# Reshaping an antibody against a ketoreductase domain

The target is a ketoreductase (KR) domain-containing protein from Actinomycetes.

Target sequence: MKHTIVMTGASRGIGNIAAVRMLRDTEDMHLVVTTRNRGDDLVAQLVRDSGNRQVSWVDAELSSLSSIRSAAAEIAHRLDSGLLPR

Starting antibody Fv, numbered sequentially along each chain: VH: QVQLKESGPDLVQPSQTLSLTCTVSGFSLTRYAVHWVRQPPGKGLEWVGTLDYNGDKDYNSALKSRLSISRDTSKNQVFLKLSSLETEDTAMYYCTRGLGARGRYYAMGYWGQGTSVTVSS VL: DIQMTQTTSSLSASLGDRVTFSCRASQDIVYFLNWYQQKPDGTVKLLIFYADILQSGVPSRFSGSGSGTDYSLTIANLEQEDFATYFCQQYDGYLRTFGSGTKLEIK

Computed backbone of the complex, before any changes:
Amino acid sequence: MKHTIVMTGASRGIGNIAAVRMLRDTEDMHLVVTTRNRGDDLVAQLVRDSGNRQVSWVDAELSSLSSIRSAAAEIAHRLDSGLLPR
Amino acid sequence: QVQLKESGPDLVQPSQTLSLTCTVSGFSLTRYAVHWVRQPPGKGLEWVGTLDYNGDKDYNSALKSRLSISRDTSKNQVFLKLSSLETEDTAMYYCTRGLGARGRYYAMGYWGQGTSVTVSS
Amino acid sequence: DIQMTQTTSSLSASLGDRVTFSCRASQDIVYFLNWYQQKPDGTVKLLIFYADILQSGVPSRFSGSGSGTDYSLTIANLEQEDFATYFCQQYDGYLRTFGSGTKLEIK
């Protein structure tokens, strides 16, 4: 049974290491990482380092409540449309 | 029903500016990316540019010095302007909608019928 | 920029055949690869995104595969409506590049 996990702080440092390890250890999840702006390079790095392609990104500026609400609405839309597992 | 319809002049002269409009329905421009793609006669598809849900833009590097993409979200319209036209700009022009706004969801899931543009003196 | 190569410009096949289209990127594109079908009347439709995910409404006889720089589209049990031109398109980063296309013609 697959689940979606949303993770903040995955773009560098210990968060990035943790994201890679989660992706290596789990085949039954899709990881959505938050990042500011264009996260395709982050997703590509996570896929290369983990061997798990079940990862995507959403644009979120964590100091902004309106940005966080927009990111949540986008994730909800992806869940409702079947682009992400529920 | 998601729909995209391109409109604009079918004949323009070299050195002029091409102005095309993509009128959309069935979705919000604030939730989906819209792409412009063109196809010269007898040739393949060429990506022109993308307008993202938040207003960010990405342009084909060969065109970016002459290219402007914009929108009016209240009128459900996306605009393409291509200046300093050359005969090589003759093509069918399509607007397309992504499956979503970001990442792997930029795949062009919905296509307009296209509008033919000829650049000739 | 990333170059996308479809070396075969046309293929001939018969109804019921299985065909495979190839697409090569100039660098690793990490599954950021889409496939499109263009009918002779110019209409374009998305078939496959993220290398192997079927778009809604696309028949299961279509499949995608590949990794790294090498990707493929396969159509099993060709039907009349499948005779069209097929484009791959990379999508790594914020640039989009199409291959030159492979036309599938009836034998």

All structures and binding effects here are computed rather than measured, and may be mistaken.

## 1. Light-chain Tyr31

Problem: Light-chain Tyr31 packs against target Val47 and Arg53. What does Tyr31 to Glu do?

Solution: The variant is expected to be a much weaker binder, with no reliable pose. Glutamate could pair with arginine, but probably cannot replace the ring's broad packing surface.

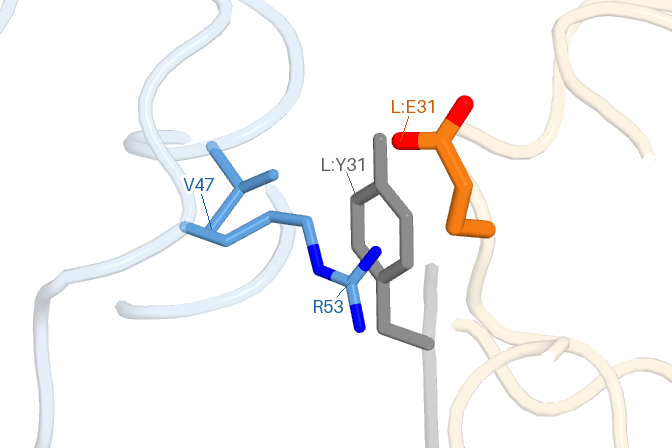
Light-chain Tyr31 to Glu near Val47 and Arg53, with the old side chain gray, the new orange and target residues blue. These views use one predicted model apiece and draw its polar contacts as dashes; only those that persist from model to model count as bonds in the text.

## 2. Heavy-chain Asp58, light-chain Phe32

Problem: Heavy-chain Asp58 has no steady contact, while light-chain Phe32 rests on target Asp40 and Val43. How do Asp58 to Pro and Phe32 to Trp fare?

Solution: The pair is predicted to be highly damaging, leaving the pose uncertain. Proline may distort the backbone, or tryptophan may crowd the target helix.

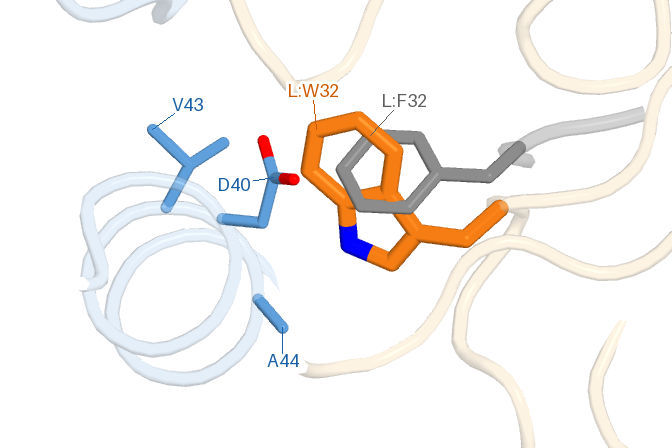
Light-chain Phe32 to Trp beside target Asp40, Val43 and Ala44.

## 3. Heavy-chain Arg102, light-chain Phe32

Problem: Heavy-chain Arg102 packs on target Trp57 and salt-bridges Asp59. What if Arg102 to Lys accompanies light-chain Phe32 to Trp, on the Asp40/Val43 patch?

Solution: A much weaker binder is expected, and no clear pose emerges. Lysine keeps the charge without arginine's flat tip, though the recurring tryptophan is equally suspect.

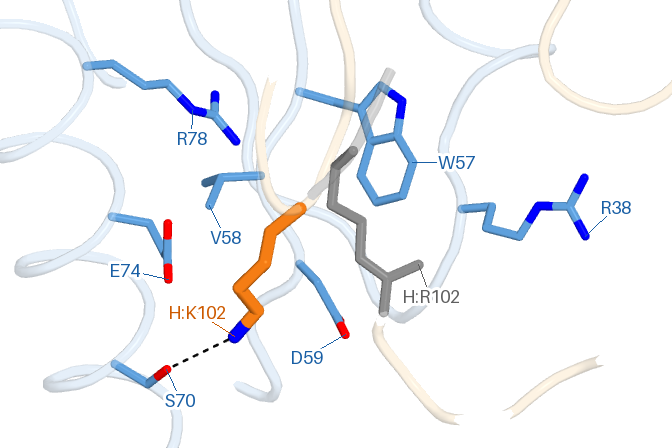
Heavy-chain Arg102 to Lys near target Trp57 and Asp59.

## 4. Heavy-chain Gly103

Problem: Heavy-chain Gly103, in CDR-H3, grazes target Asp40 and Trp57. What comes of Gly103 to Lys?

Solution: This is predicted to be severely damaging, with no dependable placement. Despite the nearby acid, a long side chain may not fit.

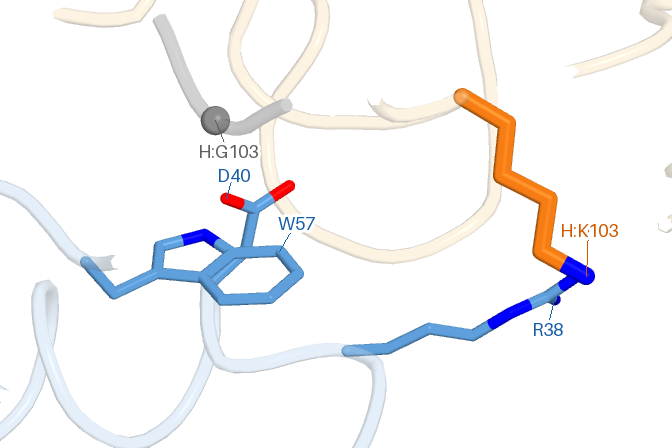
Heavy-chain Gly103 to Lys, laid onto the template's pose, near target Arg38, Asp40 and Trp57.

## 5. Light-chain Tyr31

Problem: How does light-chain Tyr31 to Gln affect the packing against target Val47 and Arg53?

Solution: The variant is expected to be a far weaker binder and has no settled pose. Neutral glutamine fares like glutamate, suggesting that the missing ring matters more than charge.

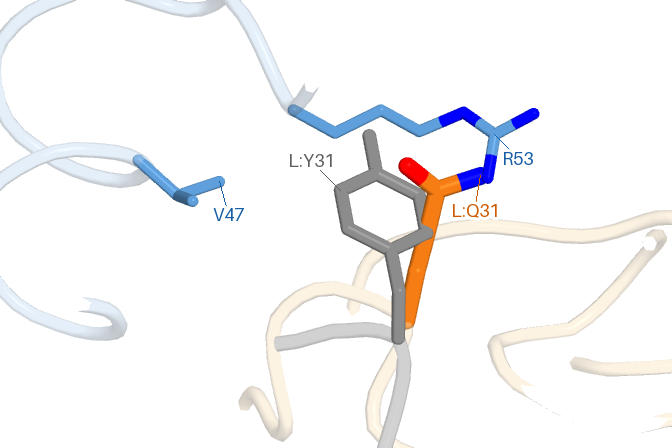
Light-chain Tyr31 to Gln beside target Val47 and Arg53.

## 6. Heavy-chain Arg31 and Arg104

Problem: Heavy-chain Arg31 brushes target Ala73, Glu74 and His77, and heavy-chain Arg104 brushes His30, Arg53 and Ser56. What follows from Arg31 to Gly with Arg104 to His?

Solution: The pair is predicted to be advantageous and becomes the template. Gly31 has no steady contact, while His104 replaces heavy-chain Tyr105 against target Arg78. Heavy-chain Gly103 gains a backbone hydrogen bond to target Trp57, and Tyr106 packs on target Asp40. Shedding loosely engaged arginines may help the loops settle, though neither substitution is isolated.

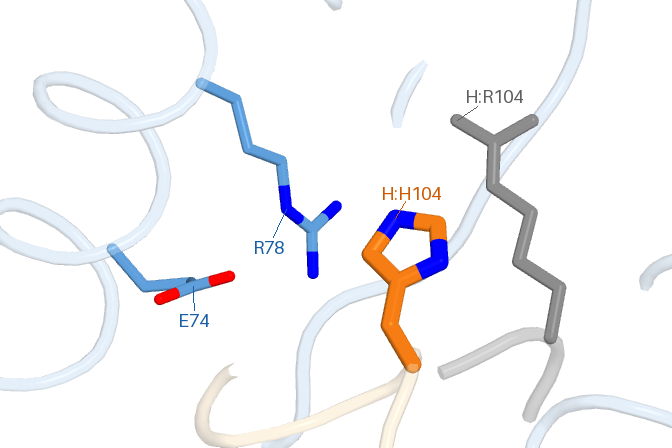
Heavy-chain Arg104 to His near target Glu74 and Arg78, with the old binder laid onto the new pose.

## 7. Heavy-chain Asp52, light-chain Tyr50

Problem: Heavy-chain Asp52 salt-bridges target Arg38, and light-chain Tyr50 packs on and hydrogen-bonds with target Arg53. What about Asp52 to Trp with Tyr50 to Phe?

Solution: This variant is expected to be a much weaker binder. Trp52 only packs on Arg38. Phe50 keeps its packing and its own backbone hydrogen bond, but has no hydroxyl for Arg53's backbone. Heavy-chain Gly103 also loses its bond to target Trp57. Packing seemingly cannot replace these polar links.

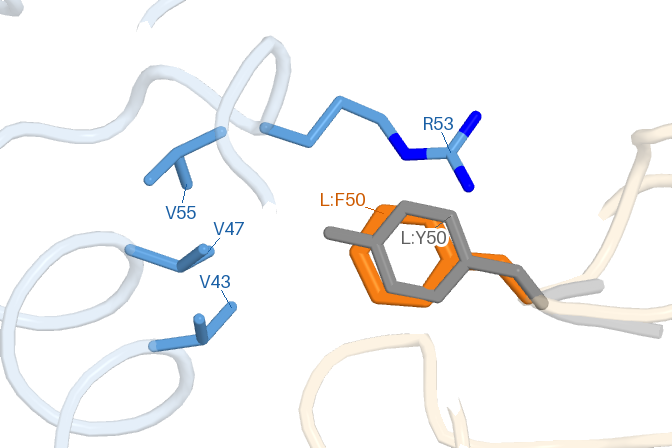
Light-chain Tyr50 to Phe near target Val43, Val47, Arg53 and Val55.

## 8. Light-chain Tyr31 and Tyr94

Problem: Light-chain Tyr31 covers target Val47 and Arg53, and light-chain Tyr94 lies against target Arg38. How do Tyr31 to Pro and Tyr94 to Phe perform?

Solution: They are predicted to be very damaging. Phe94 still meets Arg38, but Pro31 reaches only Arg53, and light-chain Asp28 loses its backbone hydrogen bond to target Arg48. Earlier variants make Tyr31's loss the likelier cause.

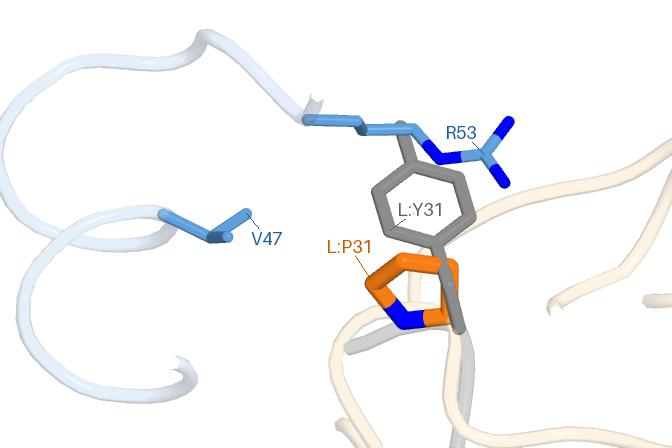
Light-chain Tyr31 to Pro beside target Val47 and Arg53.

## 9. Heavy-chain Asp52, His104, Tyr105 and Tyr106

Problem: Heavy-chain Asp52, His104 and Tyr106 contact target Arg38, Arg78 and Asp40 respectively, while Tyr105 has no steady partner. What results from Asp52 to Tyr, His104 to Arg, Tyr105 to Arg and Tyr106 to Asp?

Solution: Expect a far weaker binder, without a trustworthy pose. Asp106 might repel Asp40, but the causes cannot be separated.

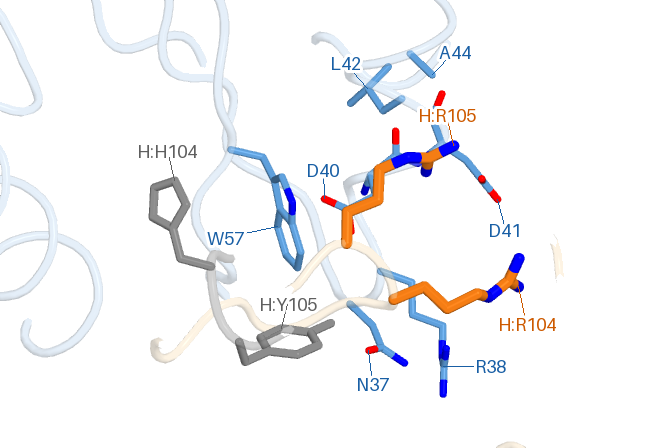
Heavy-chain Tyr105 to Arg and His104 to Arg, laid onto the template's pose, near target Arg38, Asp40 and Trp57.

## 10. Heavy-chain Tyr105

Problem: Heavy-chain Tyr105 has no lasting target contact. Does Tyr105 to Lys matter?

Solution: It is predicted to be highly damaging. Lys105 finds no partner either. Heavy-chain Arg102 gains a backbone bond to target Asp59, but heavy-chain Asp58, Gly103 and His104 lose their links to target Arg38, Trp57 and Arg78. The tyrosine may support the loop's shape.

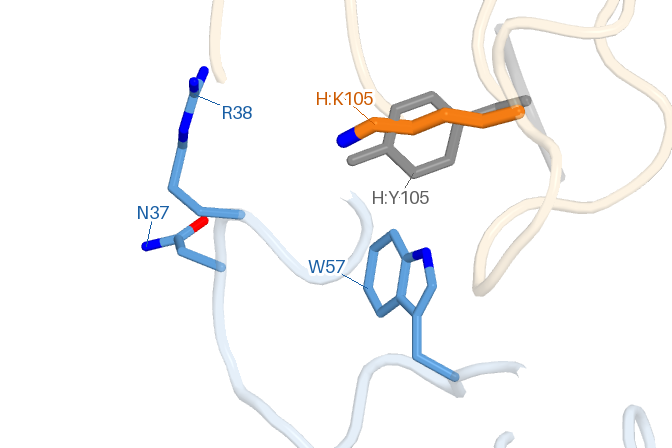
Heavy-chain Tyr105 to Lys near target Asn37, Arg38 and Trp57.

## 11. Heavy-chain Gly103, light-chain Tyr50, Asp52 and Tyr91

Problem: Heavy-chain Gly103 bonds to target Trp57. Light-chain Tyr50 and Asp52 hold target Arg53, and Tyr91 skims target Asp40. What do Gly103 to Asn, Tyr50 to His, Asp52 to Val and Tyr91 to Phe do together?

Solution: The result is expected to be a much weaker binder, its pose unresolved. Valine cannot keep Asp52's salt bridge, one plausible cause among several.

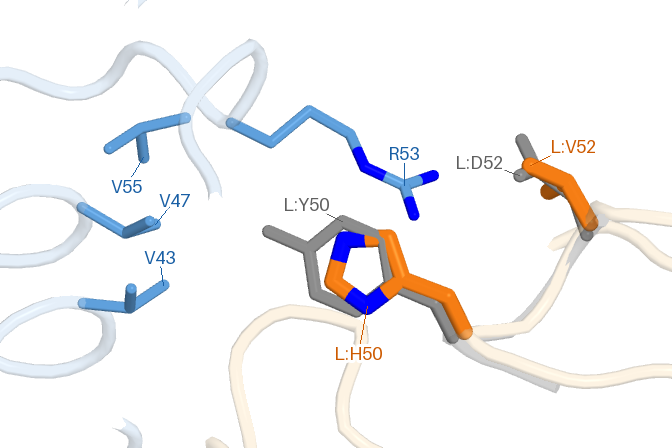
Light-chain Tyr50 to His and Asp52 to Val, laid onto the template's pose, near target Val47 and Arg53.

## 12. Light-chain Asp52

Problem: Light-chain Asp52 salt-bridges target Arg53. What happens with Asp52 to Trp alone?

Solution: The substitution is predicted to be severely damaging, with no reliable pose. Tryptophan can stack on arginine, but this site apparently prefers a compact acid.

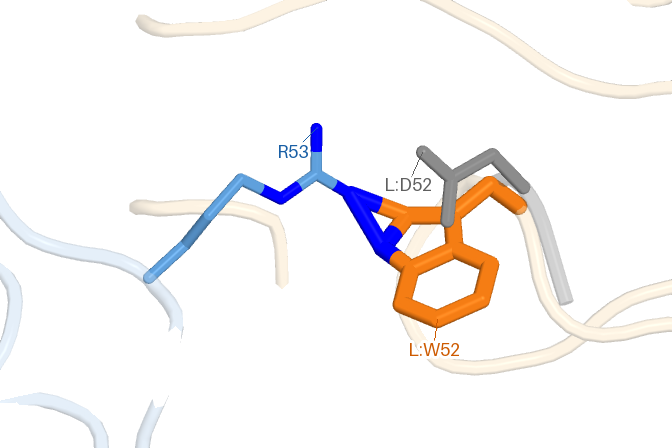
Light-chain Asp52 to Trp beside target Arg53.

## 13. Heavy-chain Arg102, light-chain Tyr50

Problem: Heavy-chain Arg102 salt-bridges target Asp59 and touches Ser70, while light-chain Tyr50 engages target Arg53. How does Arg102 to Tyr with Tyr50 to Phe compare?

Solution: It is expected to be a weaker binder. Tyr102 packs on target Val58, Asp59 and Glu74 without the salt bridge. Phe50 keeps only its packing, and heavy-chain Gly103 loses its bond to target Trp57. The new packing probably compensates only partly.

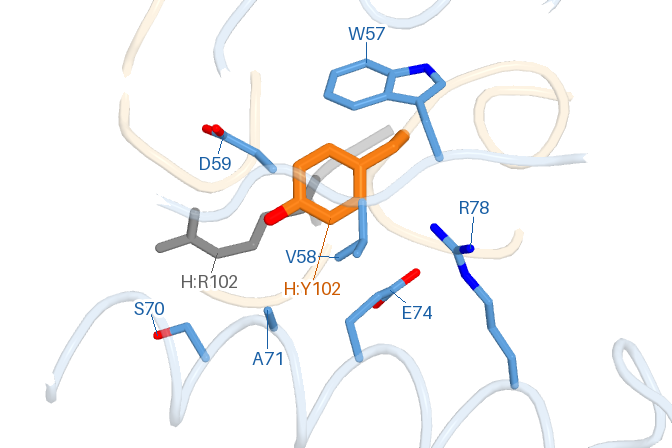
Heavy-chain Arg102 to Tyr near target Val58, Asp59 and Glu74.

## 14. Heavy-chain Gly100

Problem: Heavy-chain Gly100 makes no steady contact. What is the effect of Gly100 to Leu?

Solution: Leucine is predicted to be advantageous and joins the template. It packs on target Leu83, likely burying hydrophobic surface that glycine cannot reach. Heavy-chain Arg102 adds hydrogen bonds to target Asp59 and Ser67. Heavy-chain His104 moves from target Arg78 to Trp57, and Tyr106 eases off target Asp40.

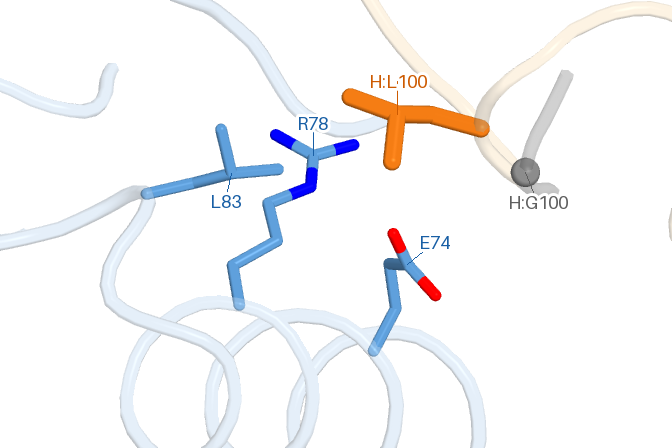
Heavy-chain Gly100 to Leu near target Glu74, Arg78 and Leu83.

## 15. Heavy-chain Leu100 and Ala101, light-chain Phe32 and Tyr50

Problem: Heavy-chain Leu100 meets target Leu83, and Ala101 meets target Glu74 and Arg78. Light-chain Phe32 covers target Asp40, Val43 and Ala44, and Tyr50 holds target Arg53. What of Leu100 to Lys, Ala101 to Val, Phe32 to Tyr and Tyr50 to Lys?

Solution: A far weaker binder is expected, with no clear placement. Lysine seems ill suited beside either Leu83 or Arg53, though no single cause is established.

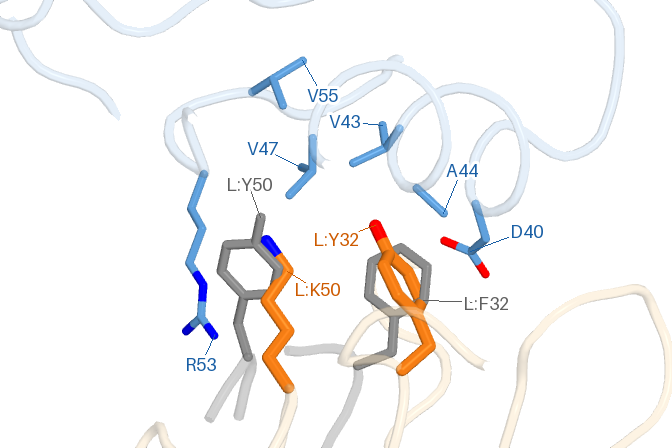
Light-chain Phe32 to Tyr and Tyr50 to Lys near target Asp40, Val43 and Arg53.

## 16. Heavy-chain Gly31, Asp52, His104 and Tyr106

Problem: Heavy-chain Gly31 and Asp52 now lack steady contacts. His104 packs on target Ser56 and Trp57, and Tyr106 grazes target Asp40 and Trp57. How do Gly31 to Arg, Asp52 to Tyr, His104 to Arg and Tyr106 to Asp fare?

Solution: The set is predicted to be very damaging, leaving the pose undefined. It undoes variant 6 and again puts an acid near Asp40, and either could contribute.

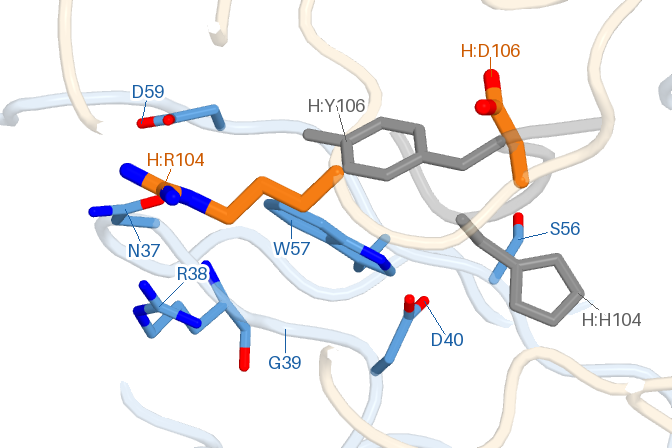
Heavy-chain His104 to Arg and Tyr106 to Asp, laid onto the template's pose, near target Asp40, Ser56 and Trp57.

## 17. Heavy-chain Asp52

Problem: With heavy-chain Asp52 unengaged, what does Asp52 to His change?

Solution: It is predicted to be tolerated, with essentially no change, and the template keeps aspartate. His52 is also unengaged, so little seems at stake. Heavy-chain Tyr106 regains target Asp40, while light-chain Tyr91 and Tyr94 lose packing on target Asp40 and Asp41 respectively.

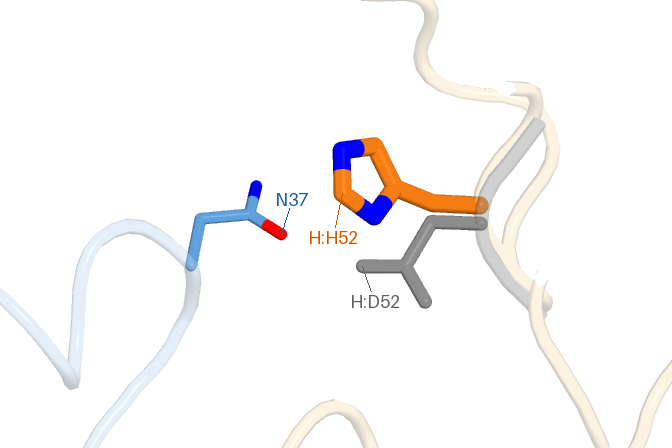
Heavy-chain Asp52 to His near target Asn37.

## 18. Heavy-chain Asp58, Gly103 and Tyr106, light-chain Ala51

Problem: Heavy-chain Asp58 salt-bridges target Arg38, while Gly103 and Tyr106 skim target Trp57. Light-chain Ala51 lightly touches target Arg53. What follows from Asp58 to Tyr, Gly103 to Ser, Tyr106 to Ser and Ala51 to Asp?

Solution: This variant is expected to be a stronger binder and becomes the template. Tyr58 hydrogen-bonds to Arg38, and Asp51 salt-bridges Arg53. Ser103 grazes target Asp40, Ser106 has no steady contact, and heavy-chain Arg102 loses its links to target Ser67, Ser70 and Asp59's backbone. The added acid plausibly helps, but its share is unknown.

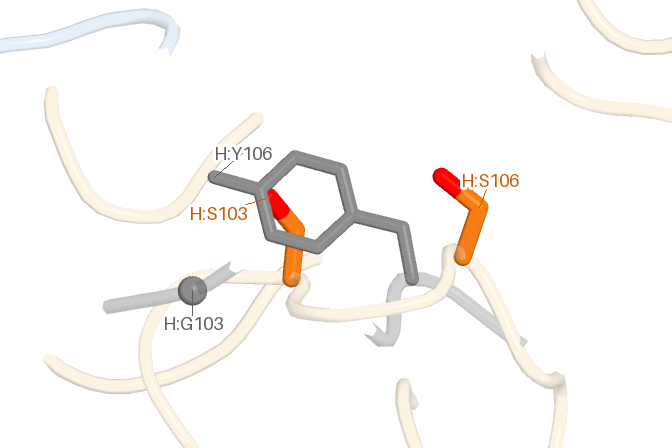
Heavy-chain Gly103 to Ser and Tyr106 to Ser, with the old binder laid onto the new pose and no target residue close enough to draw.

## The resulting design

The best design combines variants 6, 14 and 18. It has a confidently modelled interface and is expected to be a much stronger binder than the start.

Final sequence: VH: QVQLKESGPDLVQPSQTLSLTCTVSGFSLTGYAVHWVRQPPGKGLEWVGTLDYNGDKYYNSALKSRLSISRDTSKNQVFLKLSSLETEDTAMYYCTRGLLARSHYSAMGYWGQGTSVTVSS VL: DIQMTQTTSSLSASLGDRVTFSCRASQDIVYFLNWYQQKPDGTVKLLIFYDDILQSGVPSRFSGSGSGTDYSLTIANLEQEDFATYFCQQYDGYLRTFGSGTKLEIK

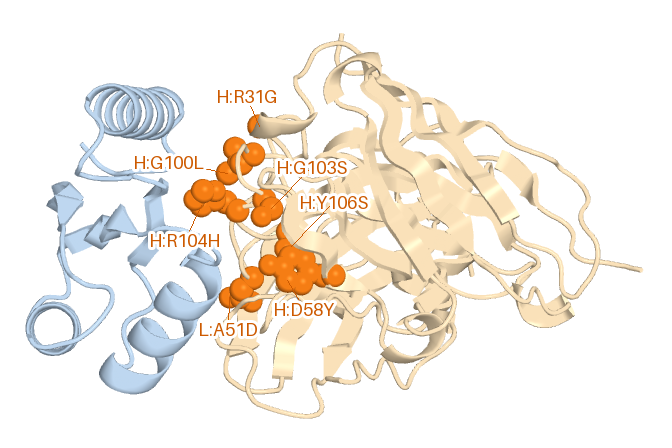
The final complex, with the target pale blue, the binder pale orange and side chains that differ from the start as orange spheres.

## What this target wants

The predictions favor surrounding target Arg53 with rings and acids: light-chain Tyr31, Tyr50, Asp51 and Asp52. Light-chain Val30 and Phe32 supply nonpolar packing along the target helix from Asp40 to Arg48, while light-chain Asp28 and Asp92 pair with Arg48.

Target Leu83 suits hydrophobic partners, heavy-chain Leu100 and light-chain Phe49. Target Asp59 takes a salt bridge from heavy-chain Arg102 and a hydrogen bond from Tyr53. Heavy-chain His104 packs on target Trp57, and heavy-chain Tyr58 and light-chain Tyr94 engage target Arg38.

The predictions disfavor removing the ring at light-chain 31, replacing light-chain Asp52 with bulk, and placing lysine at heavy-chain 103 or 105. Replacing light-chain Phe32 or Tyr50 also looks risky, though those substitutions appear only in combinations.